Scientist: The target is an iron-sulfur cluster biosynthesis family protein from Enterococcus, with the sequence: MKITLDEAAKEKLSAHLDSNKQLLLTFEDGVGPYSQHAMIHMQTQFSINIISPEMEKADYDEKIPSNIGDFWIKGYSREDLQEEMRIKFNPRLSAFSLSGEGGMIDDNLGFKDFTKN

The starting binder is: SEELERYIQEASGKAGSVLNKYFALLREAKEEGDPERAEEAINKAMEEIFNLYLDVYNKARANGLYDIAEMLLQIGYMQVDFWYNRMLKVLQ

Folding the sequences together gives this model.
């Protein structure tokens, strides 16, 4: 699997990143420390999270390379992802989207930087 | 309520490792063409997931929080149904 971010998405995320921070792509199933509320239905929902090295990542055991670094995922969530993915950012809506070779995965991709107050 | 959410987070906080373990075992069993090991992985996953919610159900009851306990039990059934169907899809 791989992820390609468009220039708007790269710019938006790069403002939150430094050499010590990690990117997560979190399946919003209510499982783990970064998914607080799940809609347990047929609907696919994901979020981009940013964490620091000391924060818990035990269940994020698989990585997906991208043009800004690796995204870590909960391994079982690969069943809802695709081989060739793109992340786009729409500045007008202030919203990310995730798509793959099979079409749209999440047109309202969440975002939370857990390293900020 | 904040108490309900704390119990849910306690159970769901432990679910990630269970899911990672048994989805990996399920994929291995599928790749090796071993339907008995695939069935075992699914059954054990469902048991361990349900037990996470049963544990917080029992804690809520011990604290006299009977409405919260009932909600936790229903969430446990929903979680088992959700993950069961998703594990079956790995085999399709």
């Amino acid at each position: 699997m791989k992820i390609t971010l468009d220039e708007a998405a790269k710019e938006k995320l790069s403002a939150h990143l430094d050499s010590n921070k990690q990117l997560l792509l979190t399946f919003e199933d209510g499982v783990g420390p970064y998914s607080q509320h799940a809609m347990i239905h047929m609907q696919t929902q994901f979020s981009i999270n940013i964490i620091s090295p000391e924060m818990e990542k035990a269940d994020y055991d698989e990585k997906i390379p991208s043009n800004i670094g690796d995204f870590w995922i909960k391994g079982y969530s690969r069943e809802d992802l695709q081989e060739e993915m793109r992340i786009k950012f729409n500045p007008r809506l202030s919203a990310f989207s995730l798509s793959g070779e099979g079409g749209m995965i999440d047109d309202n991709l969440g975002f939370k930087d857990f390293t900020k107050n | 309520s904040e108490e309900l959410e704390r119990y849910i987070q306690e159970a769901s906080g432990k679910a990630g490792s269970v899911l990672n373990k048994y989805f990996a075992l399920l994929r291995e069993a599928k790749e090796e063409g071993d339907p008995e090991r695939a069935e075992e992985a699914i059954n054990k996953a469902m048991e361990e997931i349900f037990n996470l919610y049963l544990d917080v159900y029992n804690k809520a009851r011990a604290n006299g929080l009977y409405d919260i306990a009932e909600m936790l039990l229903q969430i446990g059934y929903m979680q088992v149904d959700f993950w069961y169907n998703r594990m079956l899809k790995v085999l399709q």

All structures and binding outcomes here are computed predictions, not measurements.

What happens with E to S at position 5 and G to L at position 16, in the binder's first helix?

Colleague: The variant underperforms the start by far in silico, with no reliable docking. Binder E5 has no steady contact to lose, while G16 grazes target V31, D59 and Y76. Leucine may not fit where glycine lets the helix come close.

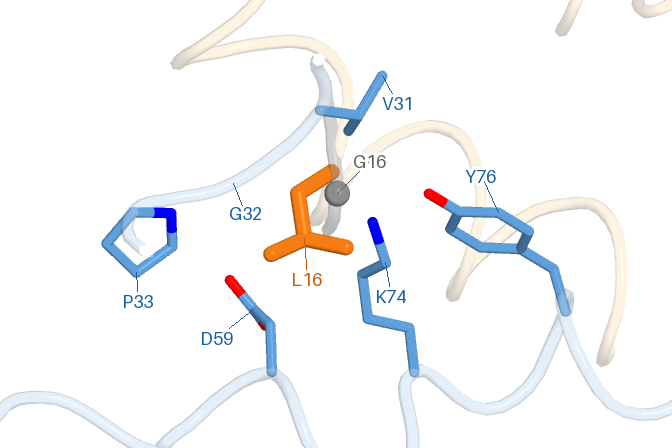
G to L at position 16, with the old residue gray, the new one orange, and nearby target residues, including V31, D59 and Y76, blue. Dashes in these pictures mark polar contacts in a single prediction; the text follows the consensus of the predictions, so the two can differ.

Scientist: What about S to N at position 17 with L to F at position 19?

Colleague: It also underperforms heavily in silico, and its placement is uncertain. In the start, binder S17 hydrogen-bonds through its backbone to target D59, and binder L19 rests against target V31 and Y76. Phenylalanine is still hydrophobic, but its ring may be too bulky there.

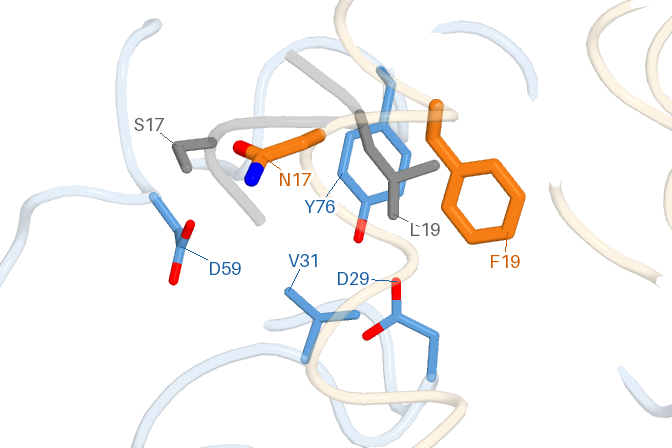
S to N at position 17 and L to F at position 19, beside target D29, V31, D59 and Y76.

Scientist: And G to S at position 16 with F to V at position 23?

Colleague: In silico it underperforms by a wide margin, without a dependable pose. Binder F23 lies against target Y76 and E79, which valine may be too short to reach. Even serine might crowd position 16, so either mutation could be responsible.

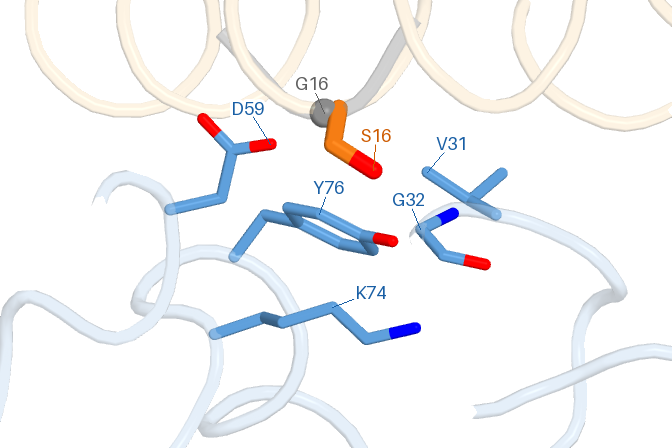
G to S at position 16, overlaid on the earlier pose near target V31, D59 and Y76.

Scientist: Take E to R at position 5, L to R at position 19 and F to V at position 23.

Colleague: That variant underperforms severely in silico, and no convincing complex emerges. Plausibly, R19 brings a charge onto the largely nonpolar surface of target V31 and Y76, just as the binder loses the ring beside it.

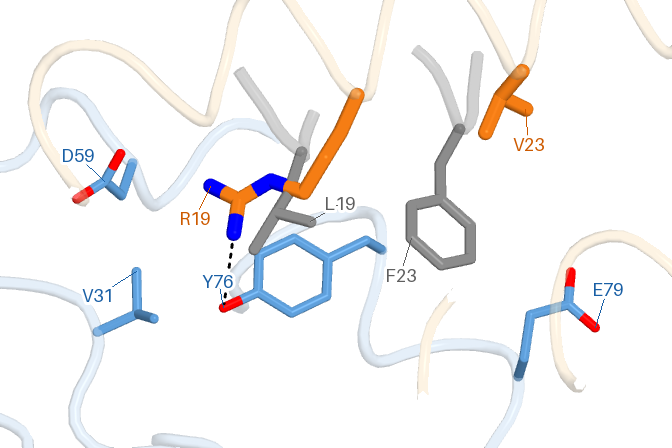
L to R at position 19 and F to V at position 23, with target V31, D59, Y76 and E79.

Scientist: How about S to T at position 17, L to K at position 19 and R to P at position 86?

Colleague: It greatly underperforms in silico and cannot be placed reliably. Binder R86, in the third helix, leans on target F27 and forms a salt bridge with target D80. Proline lacks that charge and can distort a helix, while lysine probably suits the leucine's nonpolar site poorly.

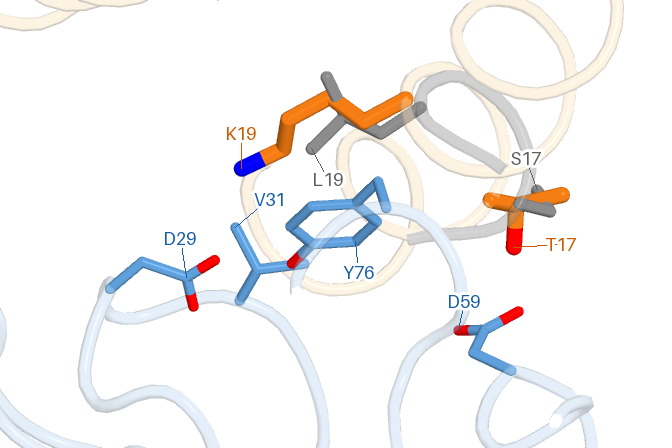
S to T at position 17 and L to K at position 19, overlaid on the earlier pose near target V31, D59 and Y76.

Scientist: What do G to K at position 16 and F to Y at position 82 do?

Colleague: Together they underperform sharply in silico, leaving the pose unresolved. Binder F82 has no steady contact at this stage. Leucine, serine and lysine at position 16 all accompany large setbacks, suggesting little room for a side chain, though none appears alone.

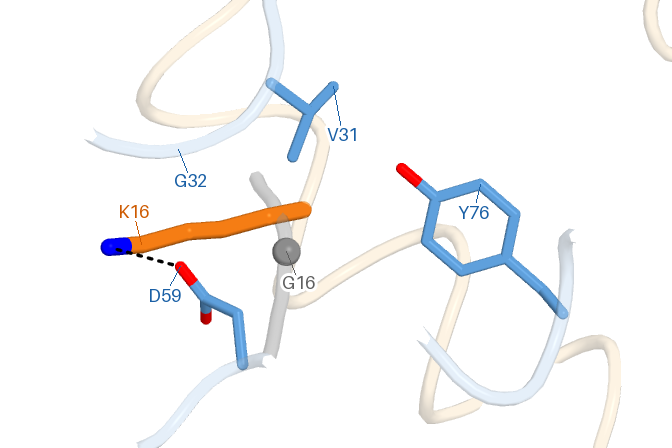
G to K at position 16, near target V31, G32, D59 and Y76.

Scientist: What about V to I at position 18 and A to P at position 24?

Colleague: This variant outperforms the start in silico and becomes the running best, so both mutations carry forward. Neither first-helix position touches the target steadily, before or after. The contacts don't explain the gain, and proline is usually unfavorable within a helix.

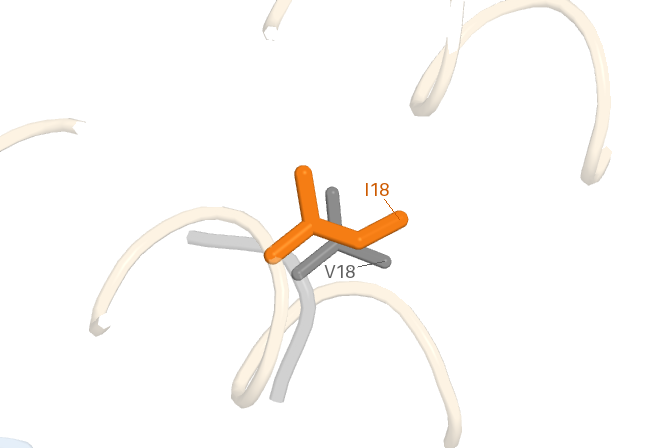
V to I at position 18, with no target residue close enough to draw.

Scientist: On that background, how do S to A at position 17 and F to L at position 23 fare?

Colleague: They underperform the running best by far in silico. Binder A17 loses the backbone bond to target D59, and L23 only brushes target V31 and Y76, where phenylalanine sat against Y76 and E79. Binder F82 gains contact with target F27, but binder S12 and N20 lose hydrogen bonds to the target backbone at G30, D59 and G75. The ring at position 23 may help seat the whole helix.

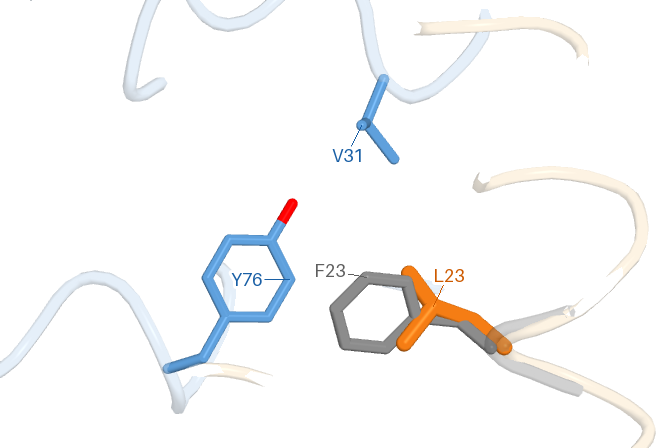
F to L at position 23 near target V31 and Y76, with the old binder overlaid on the new pose.

Scientist: And N to D at position 43 with D to E at position 67?

Colleague: The pair outperforms the running best in silico, and both are kept. These positions, in the second and third helices, have no steady target contact in either form, so the contacts offer no explanation.

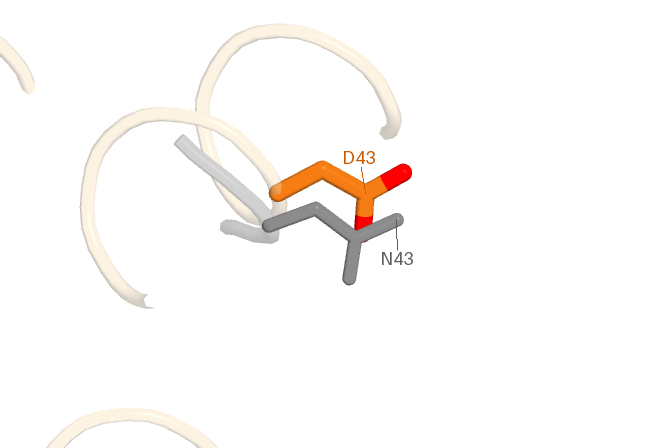
N to D at position 43, with no target residue near enough to show.

Scientist: What comes of E to H at position 5 and F to R at position 23?

Colleague: The variant underperforms markedly in silico, with no trustworthy pose. In the current running best, binder E5 touches and hydrogen-bonds to target H37, which histidine might not reproduce. Flexible, charged arginine is probably also a poor substitute for the ring against target Y76, despite the target's acidic E79 nearby.

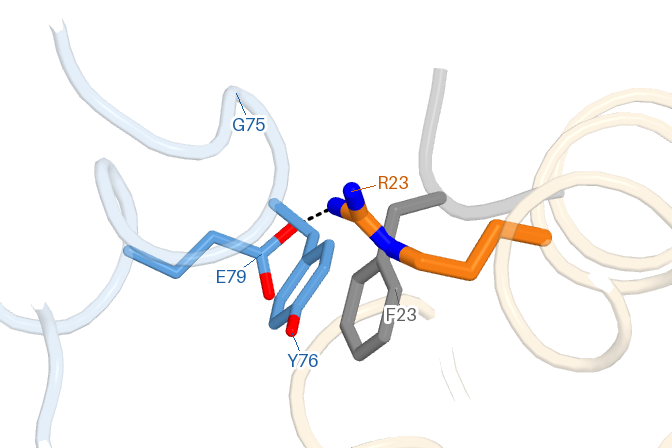
F to R at position 23, beside target G75, Y76 and E79.

Scientist: Consider E to Q at position 5 with R to D at position 27.

Colleague: In silico, that underperforms heavily, and the docking is uncertain. Binder R27 forms a salt bridge with target E79 in the running best. Aspartate could turn that attraction into repulsion, although the glutamine may contribute too.

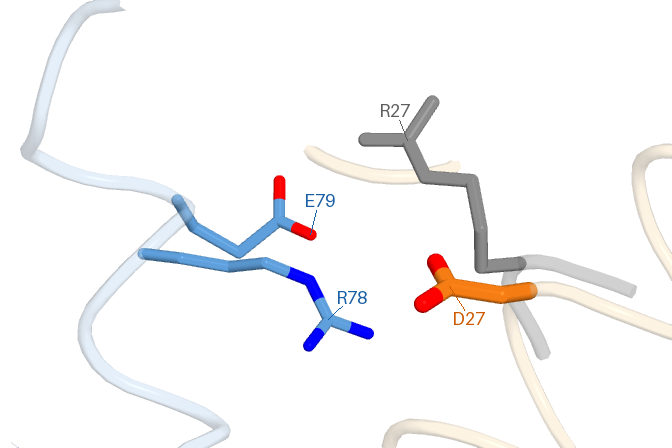
R to D at position 27, near target R78 and E79.

Scientist: What about E to R at position 5, N to L at position 20 and R to E at position 86?

Colleague: It underperforms by a large margin in silico. Binder N20 hydrogen-bonds to the backbone of target D59, G75 and Y76, whereas leucine, lacking a polar side chain, merely rests on D59. Binder E86 puts a negative charge beside target D80 in place of the salt bridge, and binder R5 loses target H37. Binder S17 and F23 also lose their holds on target D59 and E79, respectively. New packing against target M39 and F27 apparently cannot compensate.

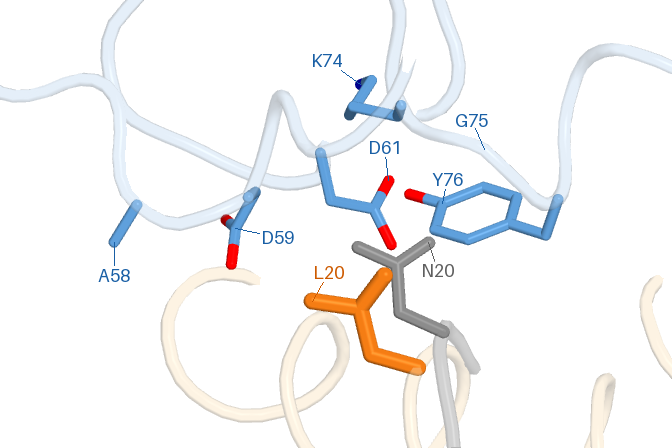
N to L at position 20, among target residues including D59, G75 and Y76.

Scientist: And A to F at position 15, W to M at position 83 and R to N at position 86?

Colleague: This combination greatly underperforms in silico and finds no reliable pose. Binder A15 sits against target V31, where phenylalanine may be too large. The binder also gives up the tryptophan lying on target D29 and Y76 and the charge paired with target D80, so the cause is ambiguous.

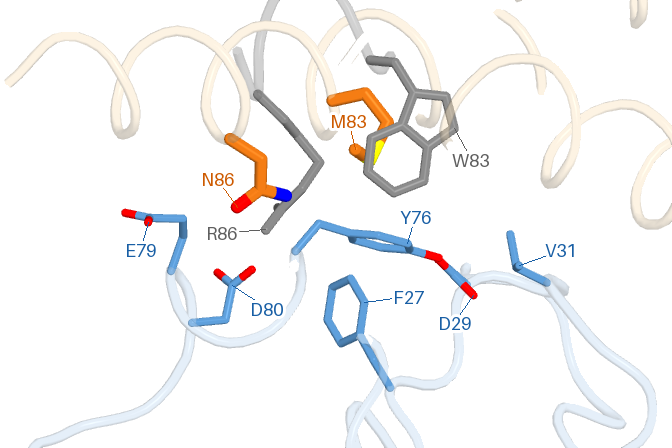
W to M at position 83 and R to N at position 86, near target F27, D29, Y76 and D80.

Scientist: How do E to S at position 5, L to T at position 19 and R to E at position 86 fare?

Colleague: They underperform severely in silico, with the complex poorly defined. Threonine offers less nonpolar surface to target Y76, glutamate would be expected to repel target D80, and serine may not reach target H37.

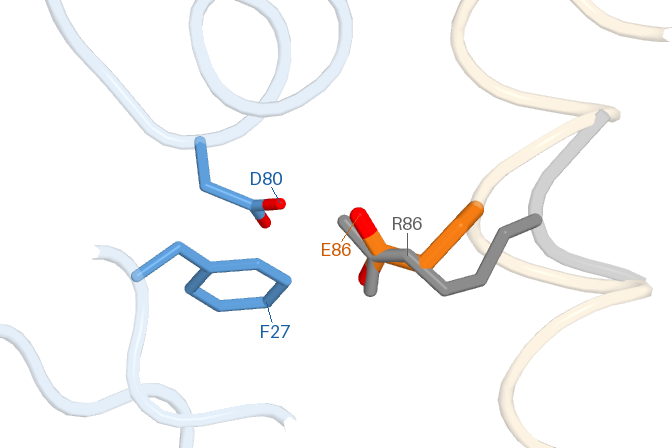
R to E at position 86, beside target F27 and D80.

Scientist: Take E to L at position 5, G to A at position 13 and R to P at position 86.

Colleague: That variant underperforms by far in silico. Binder A13 grazes target D59 just as glycine does, but L5 loses target H37, and P86 holds neither target F27 nor D80. Those losses seem the likelier cause.

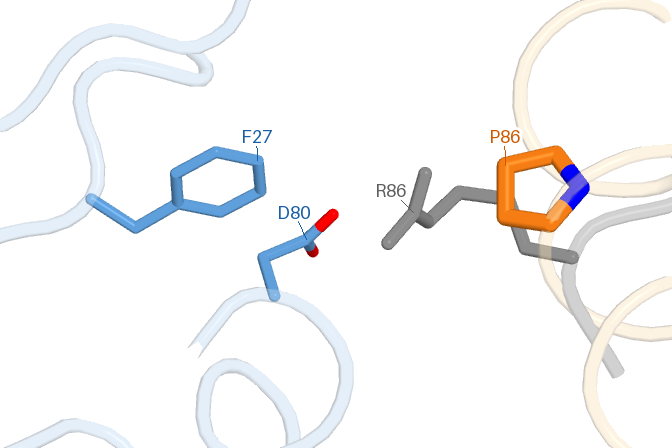
R to P at position 86, with target F27 and D80.

Scientist: What happens with L to F at position 19 and R to Y at position 27?

Colleague: In silico it underperforms sharply, without a credible docking. Tyrosine cannot keep the salt bridge to target E79. Phenylalanine at position 19 again accompanies a large setback, hinting that leucine's shape matters against target Y76.

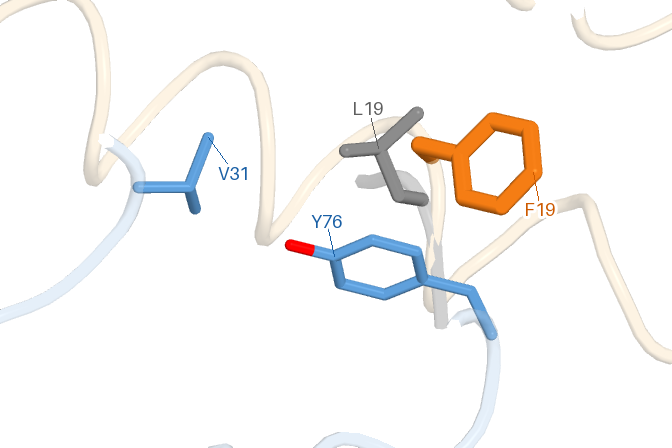
L to F at position 19, overlaid on the earlier pose near target V31 and Y76.

Scientist: What about E to F at position 5, Q to T at position 9 and S to F at position 12?

Colleague: It underperforms in silico, though less drastically. Binder positions 5 and 9 lose their contacts with target H37 and Q36. Position 12 trades a hydrogen bond to the backbone of target G30 for packing against G30 and V31, which may offer partial compensation.

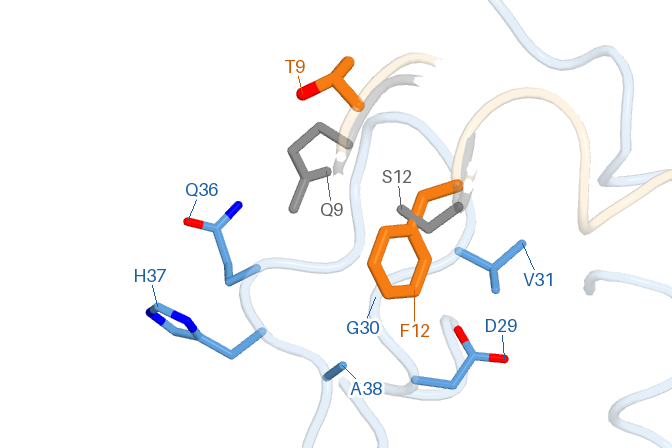
Q to T at position 9 and S to F at position 12, near target G30, V31, Q36 and H37.

Scientist: And Q to S at position 9 with S to N at position 17?

Colleague: The pair underperforms heavily in silico. The shorter binder S9 no longer holds target Q36, and binder N17 only skims target D59. Since the lost bond to D59 comes from the binder's backbone, asparagine may be altering how the helix sits.

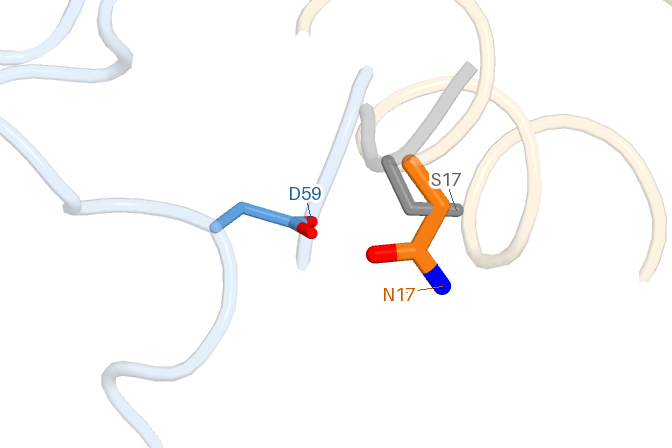
S to N at position 17, beside target D59.

Scientist: How about R to P at position 27, A to I at position 41 and W to H at position 83?

Colleague: This variant outperforms the running best in silico, and all its mutations are kept. Binder P27 gives up the salt bridge and only brushes target E79, while position 41, in the second helix, still has no steady contact. The smaller H83 stays against target D29 but leaves Y76. Elsewhere, binder L19 regains target V31, binder I75 meets target H37, and binder S12 swaps its bond to target G30 for a backbone-to-backbone bond with G32. The helices may settle more snugly, but no single mutation can take the credit.

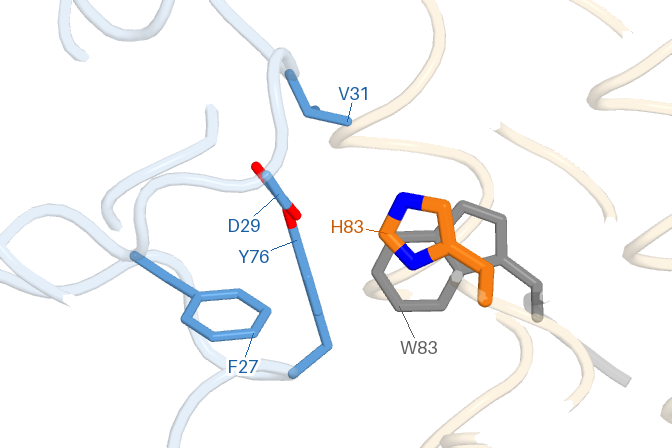
W to H at position 83, with target F27, D29, V31 and Y76.

Scientist: Which design is best overall?

Colleague: That one, which far outperforms the start in silico and has a confidently predicted interface. It carries I18, P24, P27, I41, D43, E67 and H83, and its sequence is: SEELERYIQEASGKAGSILNKYFPLLPEAKEEGDPERAEEIIDKAMEEIFNLYLDVYNKARANGLYEIAEMLLQIGYMQVDFHYNRMLKVLQ

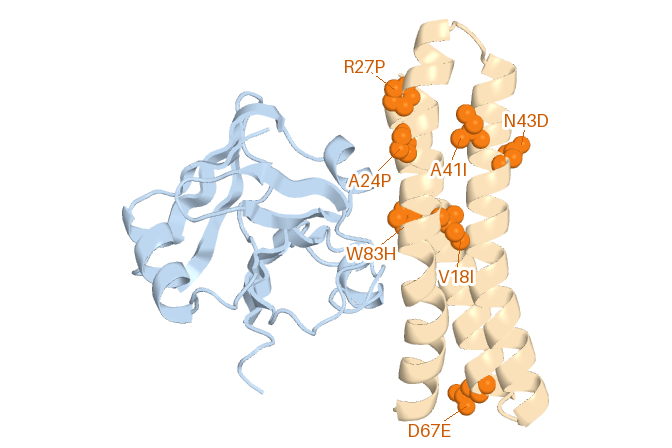
The whole final complex, with the target pale blue, the binder pale orange and side chains that differ from the start as orange spheres.

Scientist: What does this target want from a binder?

Colleague: The predictions favor a first helix lying close against target V31, D59 and Y76. That means small binder residues at A15, G16 and S17, a polar N20 bonding to the target backbone, and hydrophobic L19 and aromatic F23 against target Y76. Binder S12 adds a backbone bond to target G32.

On the third helix, they favor a long, positive R86 against target F27 and D80. Around it, binder I75 and Q79 meet target H37, binder Q79, F82 and H83 meet target D29, and binder V90 rests on target E79. Tryptophan at position 83 and the salt bridge from position 27 appear dispensable, at least in the final combination.

The predictions disfavor added bulk at binder positions 15 to 17, charged, polar or aromatic replacements for L19, and losing the amide of N20, the ring of F23 or the positive charge of R86. Because the mutations always come in groups, these preferences are inferences, but every variant that outperforms in silico leaves those residues intact.